Biochemist: The target is a bacterial DUF86 domain-containing protein.

Target sequence: MPNPRDIRDYLHDILHDIDNARNFTSNMSLPEFQADEKTIYAVAKCLENIGEAVKRMPDDIRDKYNIIPWREIAGMRDILSHEYFQVEVAEMWITVQNDLQSLEDAVKQILSEMEFRQ

Starting nanobody: EVQLVESGGGLVQPGGSLRLSCTASGMPLDPFSMGWYRQAPGNQRELAATISILGNTKYADSVKGRFTISRDKNTVYLQMNSLKPEDTAVYYCHLEYRSLLNGRGEYWGQGTQVTVSS

A model of the two together, with the target as the first chain:
């Protein structure tokens, strides 16, 4: 079981990878992203890292914060690690543009609650 | 929740024109594709036209050269020219959403009647 400091570190890693994925695609259109293989790999790695950090979260954290789709996020990591060549670039783009905000909000809420418990 | 609101159907003489529109509303979305399917009485629903998030278009052979699909964000348009009696059908707006976190969803409008009759 990871200790509370390790859990906070994983949560900050998630926030960092969300920020990176957004920054890497900022000022870029989808056609530009599709043509930019280096940026595609960088974003894919960010999303994979998010899924890996989620897989390391203990069950009591997952049970307490069930608004986060833990299974789907972990599944994203498995797809990116094992079936990457079947992933459409447009799906990755849509994930970054539309789906990361709610995860970011939930992670920030968890971190705030952990701070108040100390 | 995603909702599709269609407009522009009606009665028109052969050789006439109609312009269909469909606006997606609900949660902020950047759909993977939008388009139009049609269903004549006694027939199966068939593709008329689609346009992807990249702007790639696909048309049924029966409408090529007469129909033009276009998209402005969450609104899709179908310009139907040189209409024929066989174009008589209910036209359904279709939207596809895809992401690594939320998977794949399809959404349909209520349908708008297009009738081509002398």
């Amino acid at each position: 079981m990871p200790n509370p400091r390790d859990i906070r570190d994983y949560l900050h890693d998630i926030l960092h990878d969300i920020d990176n994925a957004r920054n890497f695609t900022s000022n870029m259109s989808l056609p530009e992203f599709q043509a930019d293989e280096k940026t595609i790999y960088a974003v894919a790695k960010c999303l994979e890292n998010i899924g890996e950090a989620v897989k390391r979260m203990p069950d009591d954290i997952r049970d307490k914060y069930n608004i986060i789709p833990w299974r789907e996020i972990a599944g994203m990591r498995d797809i990116l690690s094992h079936e990457y060549f079947q992933v459409e670039v447009a799906e990755m783009w849509i994930t970054v543009q539309n789906d990361l905000q709610s995860l970011e909000d939930a992670v920030k809420q968890i971190l705030s609650e952990m701070e108040f418990r100390q | 929740e995603v909702q599709l609101v269609e407009s522009g159907g009606g009665l028109v003489q052969p050789g006439g024109s109609l312009r269909l529109s469909c606006t997606a509303s609900g949660m902020p979305l950047d759909p993977f594709s939008m388009g139009w399917y049609r269903q004549a009485p006694g027939n199966q629903r068939e593709l008329a036209a689609t346009i992807s998030i990249l702007g790639n278009t696909k048309y049924a052979d029966s409408v090529k050269g007469r129909f033009t699909i276009s998209r402005d964000k969450n609104t899709v348009y179908l310009q139907m020219n040189s209409l024929k009696p066989e174009d008589t059908a209910v036209y359904y707006c279709h939207l596809e959403y895809r992401s690594l976190l939320n998977g794949r969803g399809e959404y349909w409008g209520q349908g708008t009647q297009v009738t081509v009759s002398s």

All structures and binding effects here are computed and would need confirming by experiment.

Numbering sequentially along each chain, what is your verdict on the nanobody edit Leu29 to Pro?

Structural biologist: Very unfavourable; predicted binding falls sharply. Leu29, in CDR1, only grazes the target's Asn98, yet the mutant cannot be placed reliably. Perhaps proline distorts the loop.

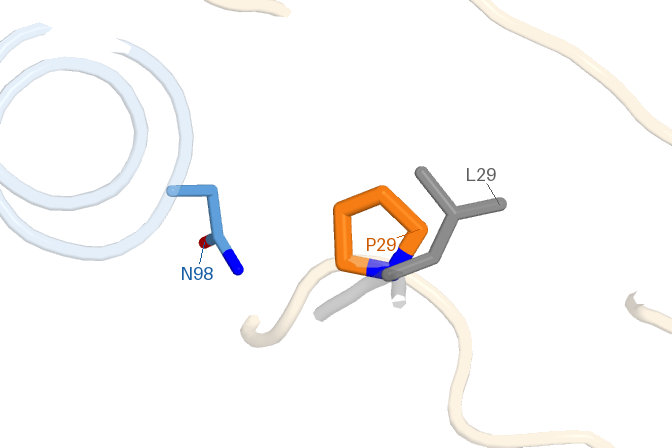
Leu29 to Pro near target Asn98, with the old side chain gray, the new one orange and target residues blue. These views use one predicted model apiece and draw its polar contacts as dashes; the text goes by what most predictions agree on, which may be fewer bonds.

Biochemist: Which way does affinity shift with Leu29 to Arg, Phe32 to Ile and Ser99 to Gly?

Structural biologist: Steeply downward in the prediction, with no dependable binding geometry. Phe32 in CDR1 normally lies against target Glu88, Ala90 and Ile94, while Ser99 in CDR3 hydrogen-bonds to target Asp99. Smaller side chains could weaken both contacts.

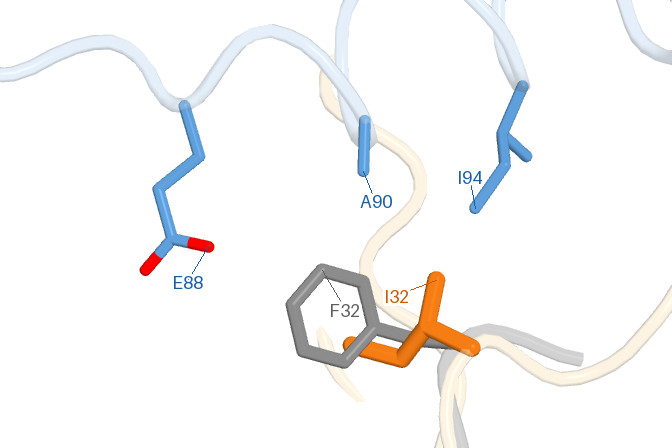
Phe32 to Ile, overlaid on the earlier pose, with target Glu88, Ala90 and Ile94.

Biochemist: Is Leu101 to Phe a help, a hindrance or neither?

Structural biologist: A predicted help, so it enters the working design. This CDR3 position keeps target Ile73, Met76, Thr95 and Asp99 and now reaches the target's Leu100 and Leu103. The larger ring probably fills this mostly hydrophobic patch better.

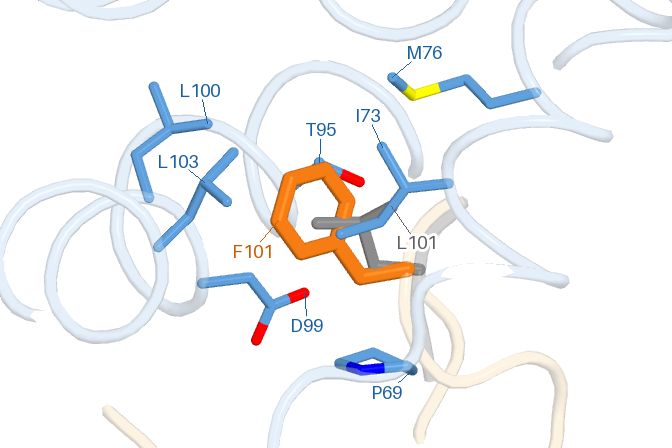
Leu101 to Phe among target residues including Ile73, Met76, Leu100 and Leu103.

Biochemist: How do you judge Pro28 to Gly, Leu29 to Ser and Asp30 to Tyr?

Structural biologist: Strongly unfavourable for modelled binding. Pro28 rests on target Asn98, and its two CDR1 neighbours only brush the target. The mutant has no trustworthy placement, so contacts cannot identify the cause.

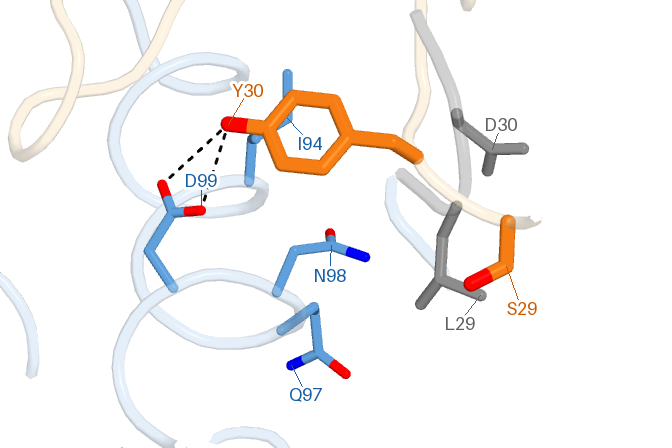
Asp30 to Tyr and Leu29 to Ser near target Ile94, Gln97, Asn98 and Asp99.

Biochemist: Where do Pro28 to Ser, Arg98 to Tyr and Asn102 to Met send affinity?

Structural biologist: Downward, the prediction suggests, and the binding geometry is uncertain. In CDR3, Arg98 lies against target Glu91 and Asn102 hydrogen-bonds to target Asp99. Losing a positive charge and a polar amide may suit this acidic surface poorly.

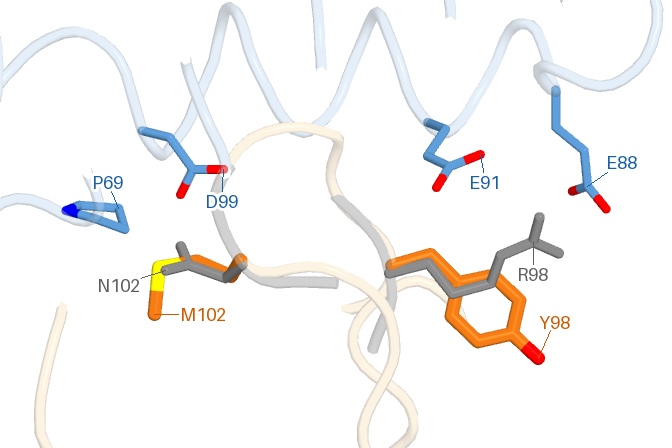
Arg98 to Tyr and Asn102 to Met near target Pro69, Glu88, Glu91 and Asp99.

Biochemist: Do Leu29 to Pro, Leu100 to Met and Phe101 to Met help or hinder?

Structural biologist: They are predicted to hinder greatly, leaving no credible pose. The nanobody's Leu100 normally nestles against target Met76, Val87, Met92 and Thr95, beside Phe101. Since Pro29 is damaging alone, the methionines cannot be judged here.

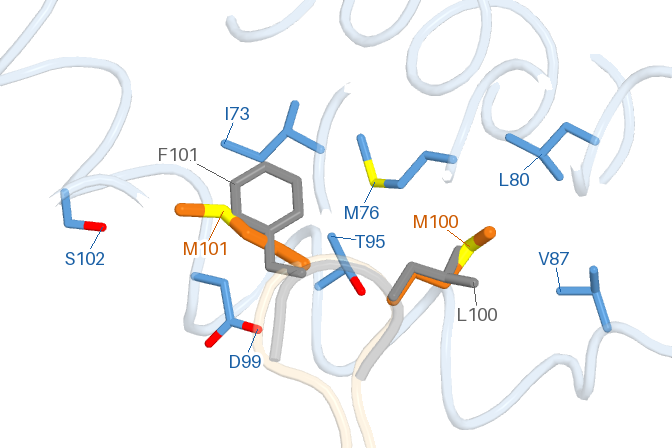
Leu100 to Met and Phe101 to Met near target Ile73, Met76, Val87 and Thr95.

Biochemist: What is the verdict on Ile53 to Val, Leu54 to Lys and Ser99 to Lys?

Structural biologist: Unfavourable; computed binding drops heavily, without a settled pose. In CDR2, Ile53 contacts target Leu30 and Ile94, and Leu54 contacts target Leu30 and Gln34. The edits may thin that packing and crowd the site where Ser99 bonds to target Asp99.

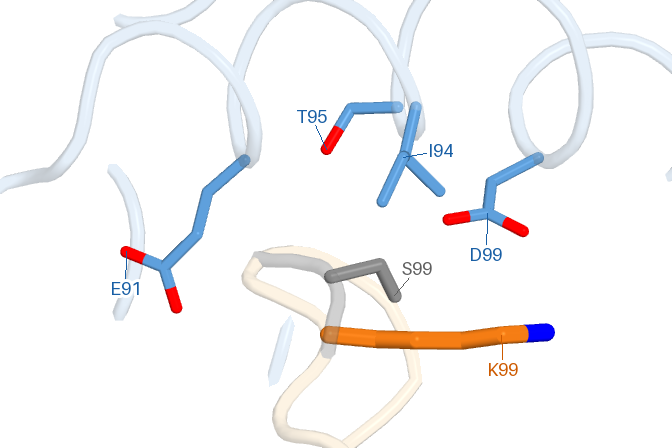
Ser99 to Lys near target Glu91, Ile94, Thr95 and Asp99.

Biochemist: Predict the direction for Leu29 to Tyr, Leu54 to Gln and Leu100 to Met.

Structural biologist: Downward; affinity likely drops. Tyr29 settles on target Asn98, and Gln54 keeps leucine's partners. Met100 gains target Leu80 and Glu91 but loses Met92, while Ser99 loses its packing against target Thr95. These exchanges offer no clear explanation.

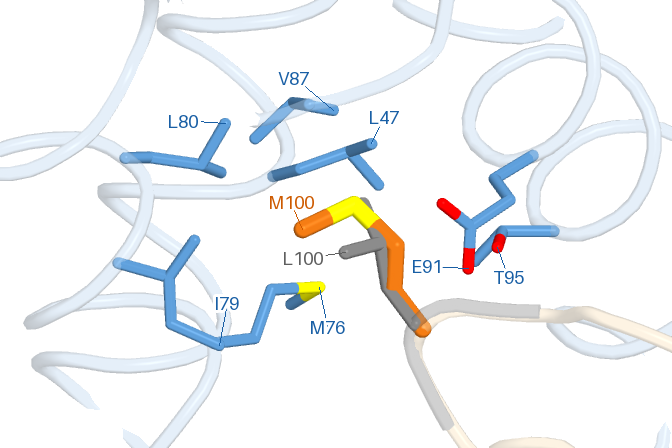
Leu100 to Met among target residues including Met76, Leu80, Val87 and Glu91.

Biochemist: Would Asp30 to Tyr, Pro31 to Ile and Asn102 to Tyr help or hinder?

Structural biologist: They help in the prediction, and all join the working design. Where Asp30 only skimmed target Ile94, Tyr30 lies against target Trp93, Gln97 and Asn98, with a backbone hydrogen bond to the last. Ile31 adds a faint touch on target Ile94. Tyr102 trades the hydrogen bond to target Asp99 for packing on it and Pro69. Ser99 also gains target Ile94, and Phe101 gains target Pro69. Broader packing plausibly explains the improvement, though the credit cannot yet be divided.

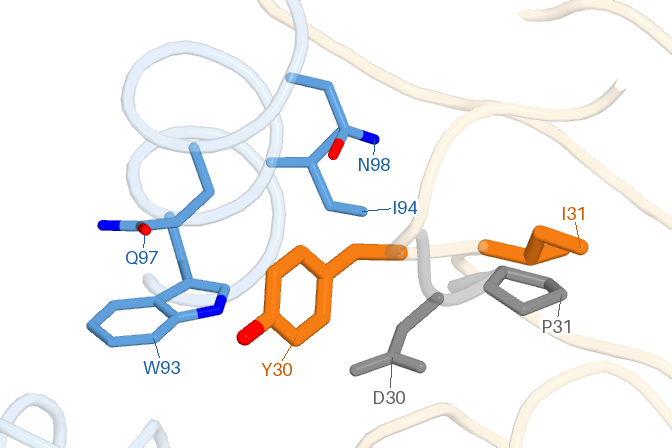
Asp30 to Tyr and Pro31 to Ile near target Trp93, Ile94, Gln97 and Asn98.

Biochemist: What verdict would you give Tyr102 to Ser?

Structural biologist: Unfavourable; predicted binding declines. Serine hardly reaches target Asp99, and both this position and Phe101 lose target Pro69. That suggests the ring supplies useful packing and supports its neighbour.

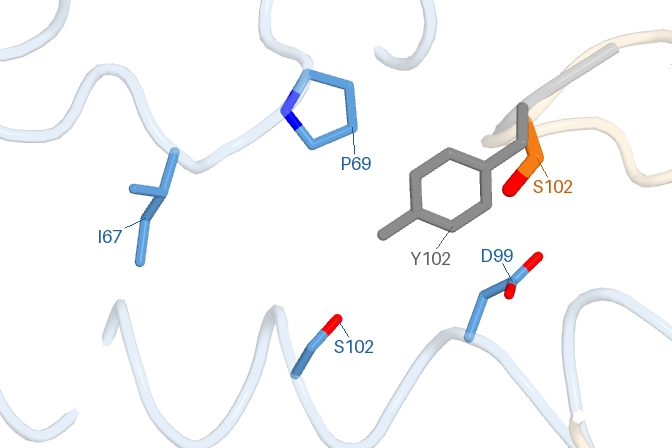
Tyr102 to Ser near target Ile67, Pro69, Asp99 and Ser102.

Biochemist: Which way does Tyr30 to Gly move affinity?

Structural biologist: Far downward, as modelled. Glycine only grazes target Ile94 and Asn98, losing the ring's packing and the backbone hydrogen bond. Phe32 also loses target Glu88, and Ser99 loses target Ile94, so Tyr30 appears to steady the wider interface.

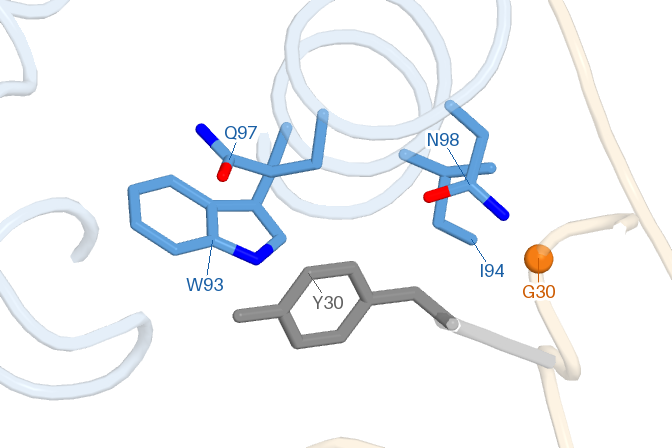
Tyr30 to Gly near target Trp93, Ile94, Gln97 and Asn98.

Biochemist: Are Leu29 to Ser, Leu54 to Met and Lys58 to Asn a help or a hindrance?

Structural biologist: A large predicted hindrance. Met54 adds target Pro31, position 58 in CDR2 makes no lasting contact either way, and Ser29 still brushes target Asn98. Arg104 gains a salt bridge to target Glu91, and Tyr30 gains target Ile94. However, Tyr30 loses target Gln97 and its backbone hydrogen bond, and Pro28 leaves target Asn98, suggesting that CDR1 has shifted.

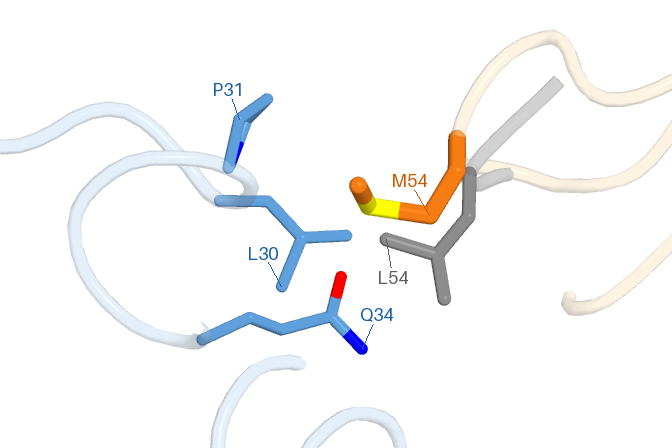
Leu54 to Met beside target Leu30, Pro31 and Gln34.

Biochemist: Your verdict on Leu29 to Ile, Tyr97 to Ser and Arg98 to Gly?

Structural biologist: Very unfavourable for computed binding. In CDR3, Tyr97's packing on target Ile94 and hydrogen bonds to target Asn98 and Asp99 disappear, as does Arg98's salt bridge to target Glu88. Ile29 has no stable contact, and Tyr30 moves from target Trp93 and Gln97 toward Ile94 and Asp99. Any of these changes could contribute.

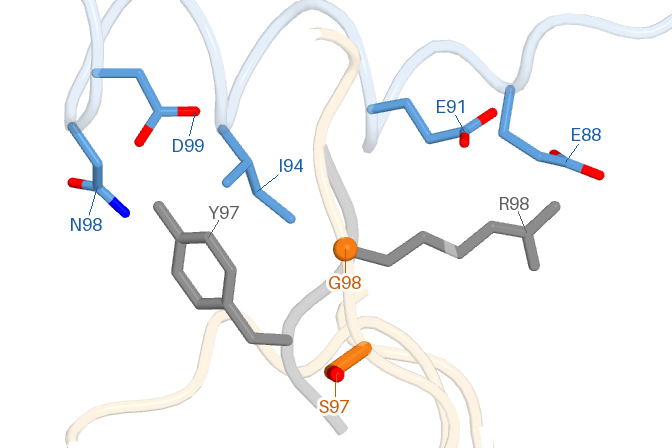
Tyr97 to Ser and Arg98 to Gly near target Glu88, Glu91, Ile94, Asn98 and Asp99.

Biochemist: How does affinity respond to Leu54 to Ile, Tyr97 to Arg and Leu100 to Tyr?

Structural biologist: It is expected to fall steeply, and no convincing pose emerges. Arginine may not reproduce Tyr97's mix of packing and hydrogen bonding, and tyrosine may be too bulky for leucine's niche by target Met76 and Val87.

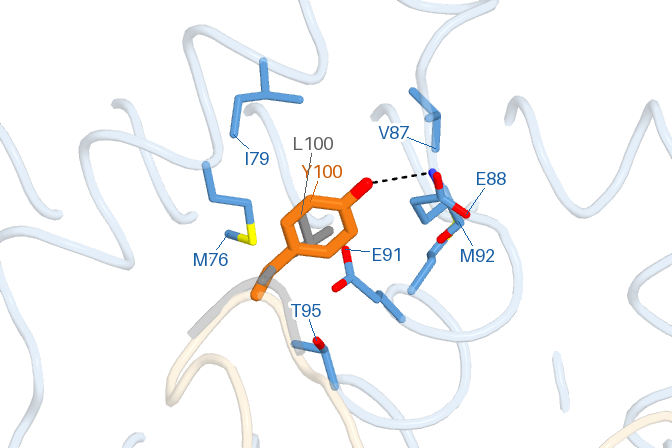
Leu100 to Tyr among target residues including Met76, Val87, Met92 and Thr95.

Biochemist: Do Pro28 to Gly, Leu54 to Met and Lys58 to Asn help, hinder or do neither?

Structural biologist: They are a predicted help and enter the working design. Met54 keeps target Leu30 and Gln34 and adds Pro31, perhaps through its longer reach. Gly28 loosens its contact with target Asn98, Asn58 stays clear, and Ser99 loses target Ile94. The same two CDR2 edits fared badly alongside Ser29, so the difference lies in keeping Leu29, gaining Gly28, or both.

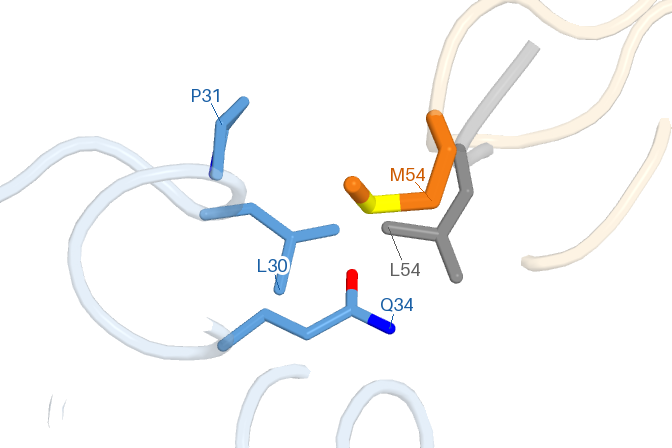
Leu54 to Met with target Leu30, Pro31 and Gln34.

Biochemist: How would you judge Gly28 to Phe, Ile31 to Met and Arg98 to Pro?

Structural biologist: Highly unfavourable; predicted binding plunges and the placement is unreliable. Gly28 and Ile31 contribute only light contacts. Proline cannot form Arg98's salt bridge to target Glu88 and may bend CDR3, although its effect is not isolated.

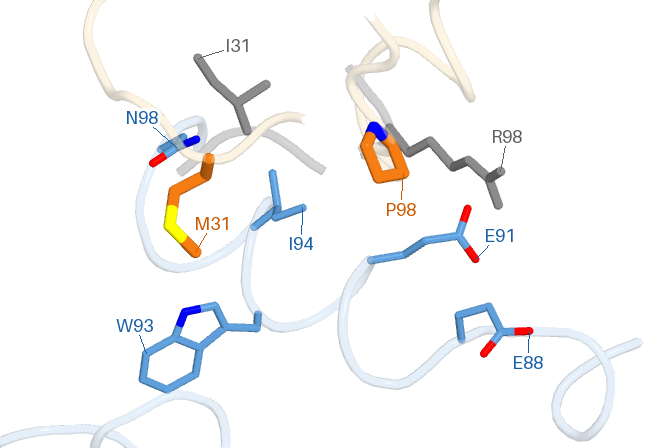
Arg98 to Pro and Ile31 to Met near target Glu88, Glu91, Trp93, Ile94 and Asn98.

Biochemist: Which design is best overall?

Structural biologist: The one carrying Gly28, Tyr30, Ile31, Met54, Asn58, Phe101 and Tyr102. It is predicted to bind far better than the start, with moderate confidence in its interface.

Final sequence: EVQLVESGGGLVQPGGSLRLSCTASGMGLYIFSMGWYRQAPGNQRELAATISIMGNTNYADSVKGRFTISRDKNTVYLQMNSLKPEDTAVYYCHLEYRSLFYGRGEYWGQGTQVTVSS

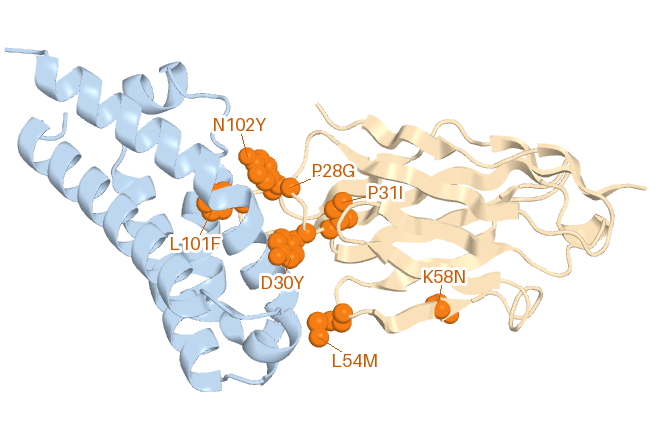
The final complex, with the target pale blue, the nanobody pale orange and side chains that differ from the start as orange spheres.

Biochemist: What does this target want from a binder?

Structural biologist: The predictions favour aromatic rings at three nanobody positions, each supported by a single edit: Tyr30 against target Trp93, Gln97 and Asn98, Phe101 in the hydrophobic patch around target Ile73, Met76 and Leu103, and Tyr102 over target Pro69.

Evidence elsewhere comes from contacts and combined edits. It favours hydrophobic side chains at Phe32 and Ile53 around target Ile94, Met54 by target Leu30, and Leu100 by target Met76 and Val87. The target's acids appear to want hydrogen-bond donors, Tyr97 and Ser99, at Asp99, and a positive charge, Arg98, at Glu88.

The predictions argue against shrinking the tyrosines, stripping those polar partners or replacing Leu29, especially with proline. Leu29 scarcely meets the target, yet every mutant altering it fares worse, possibly because it holds CDR1 in shape.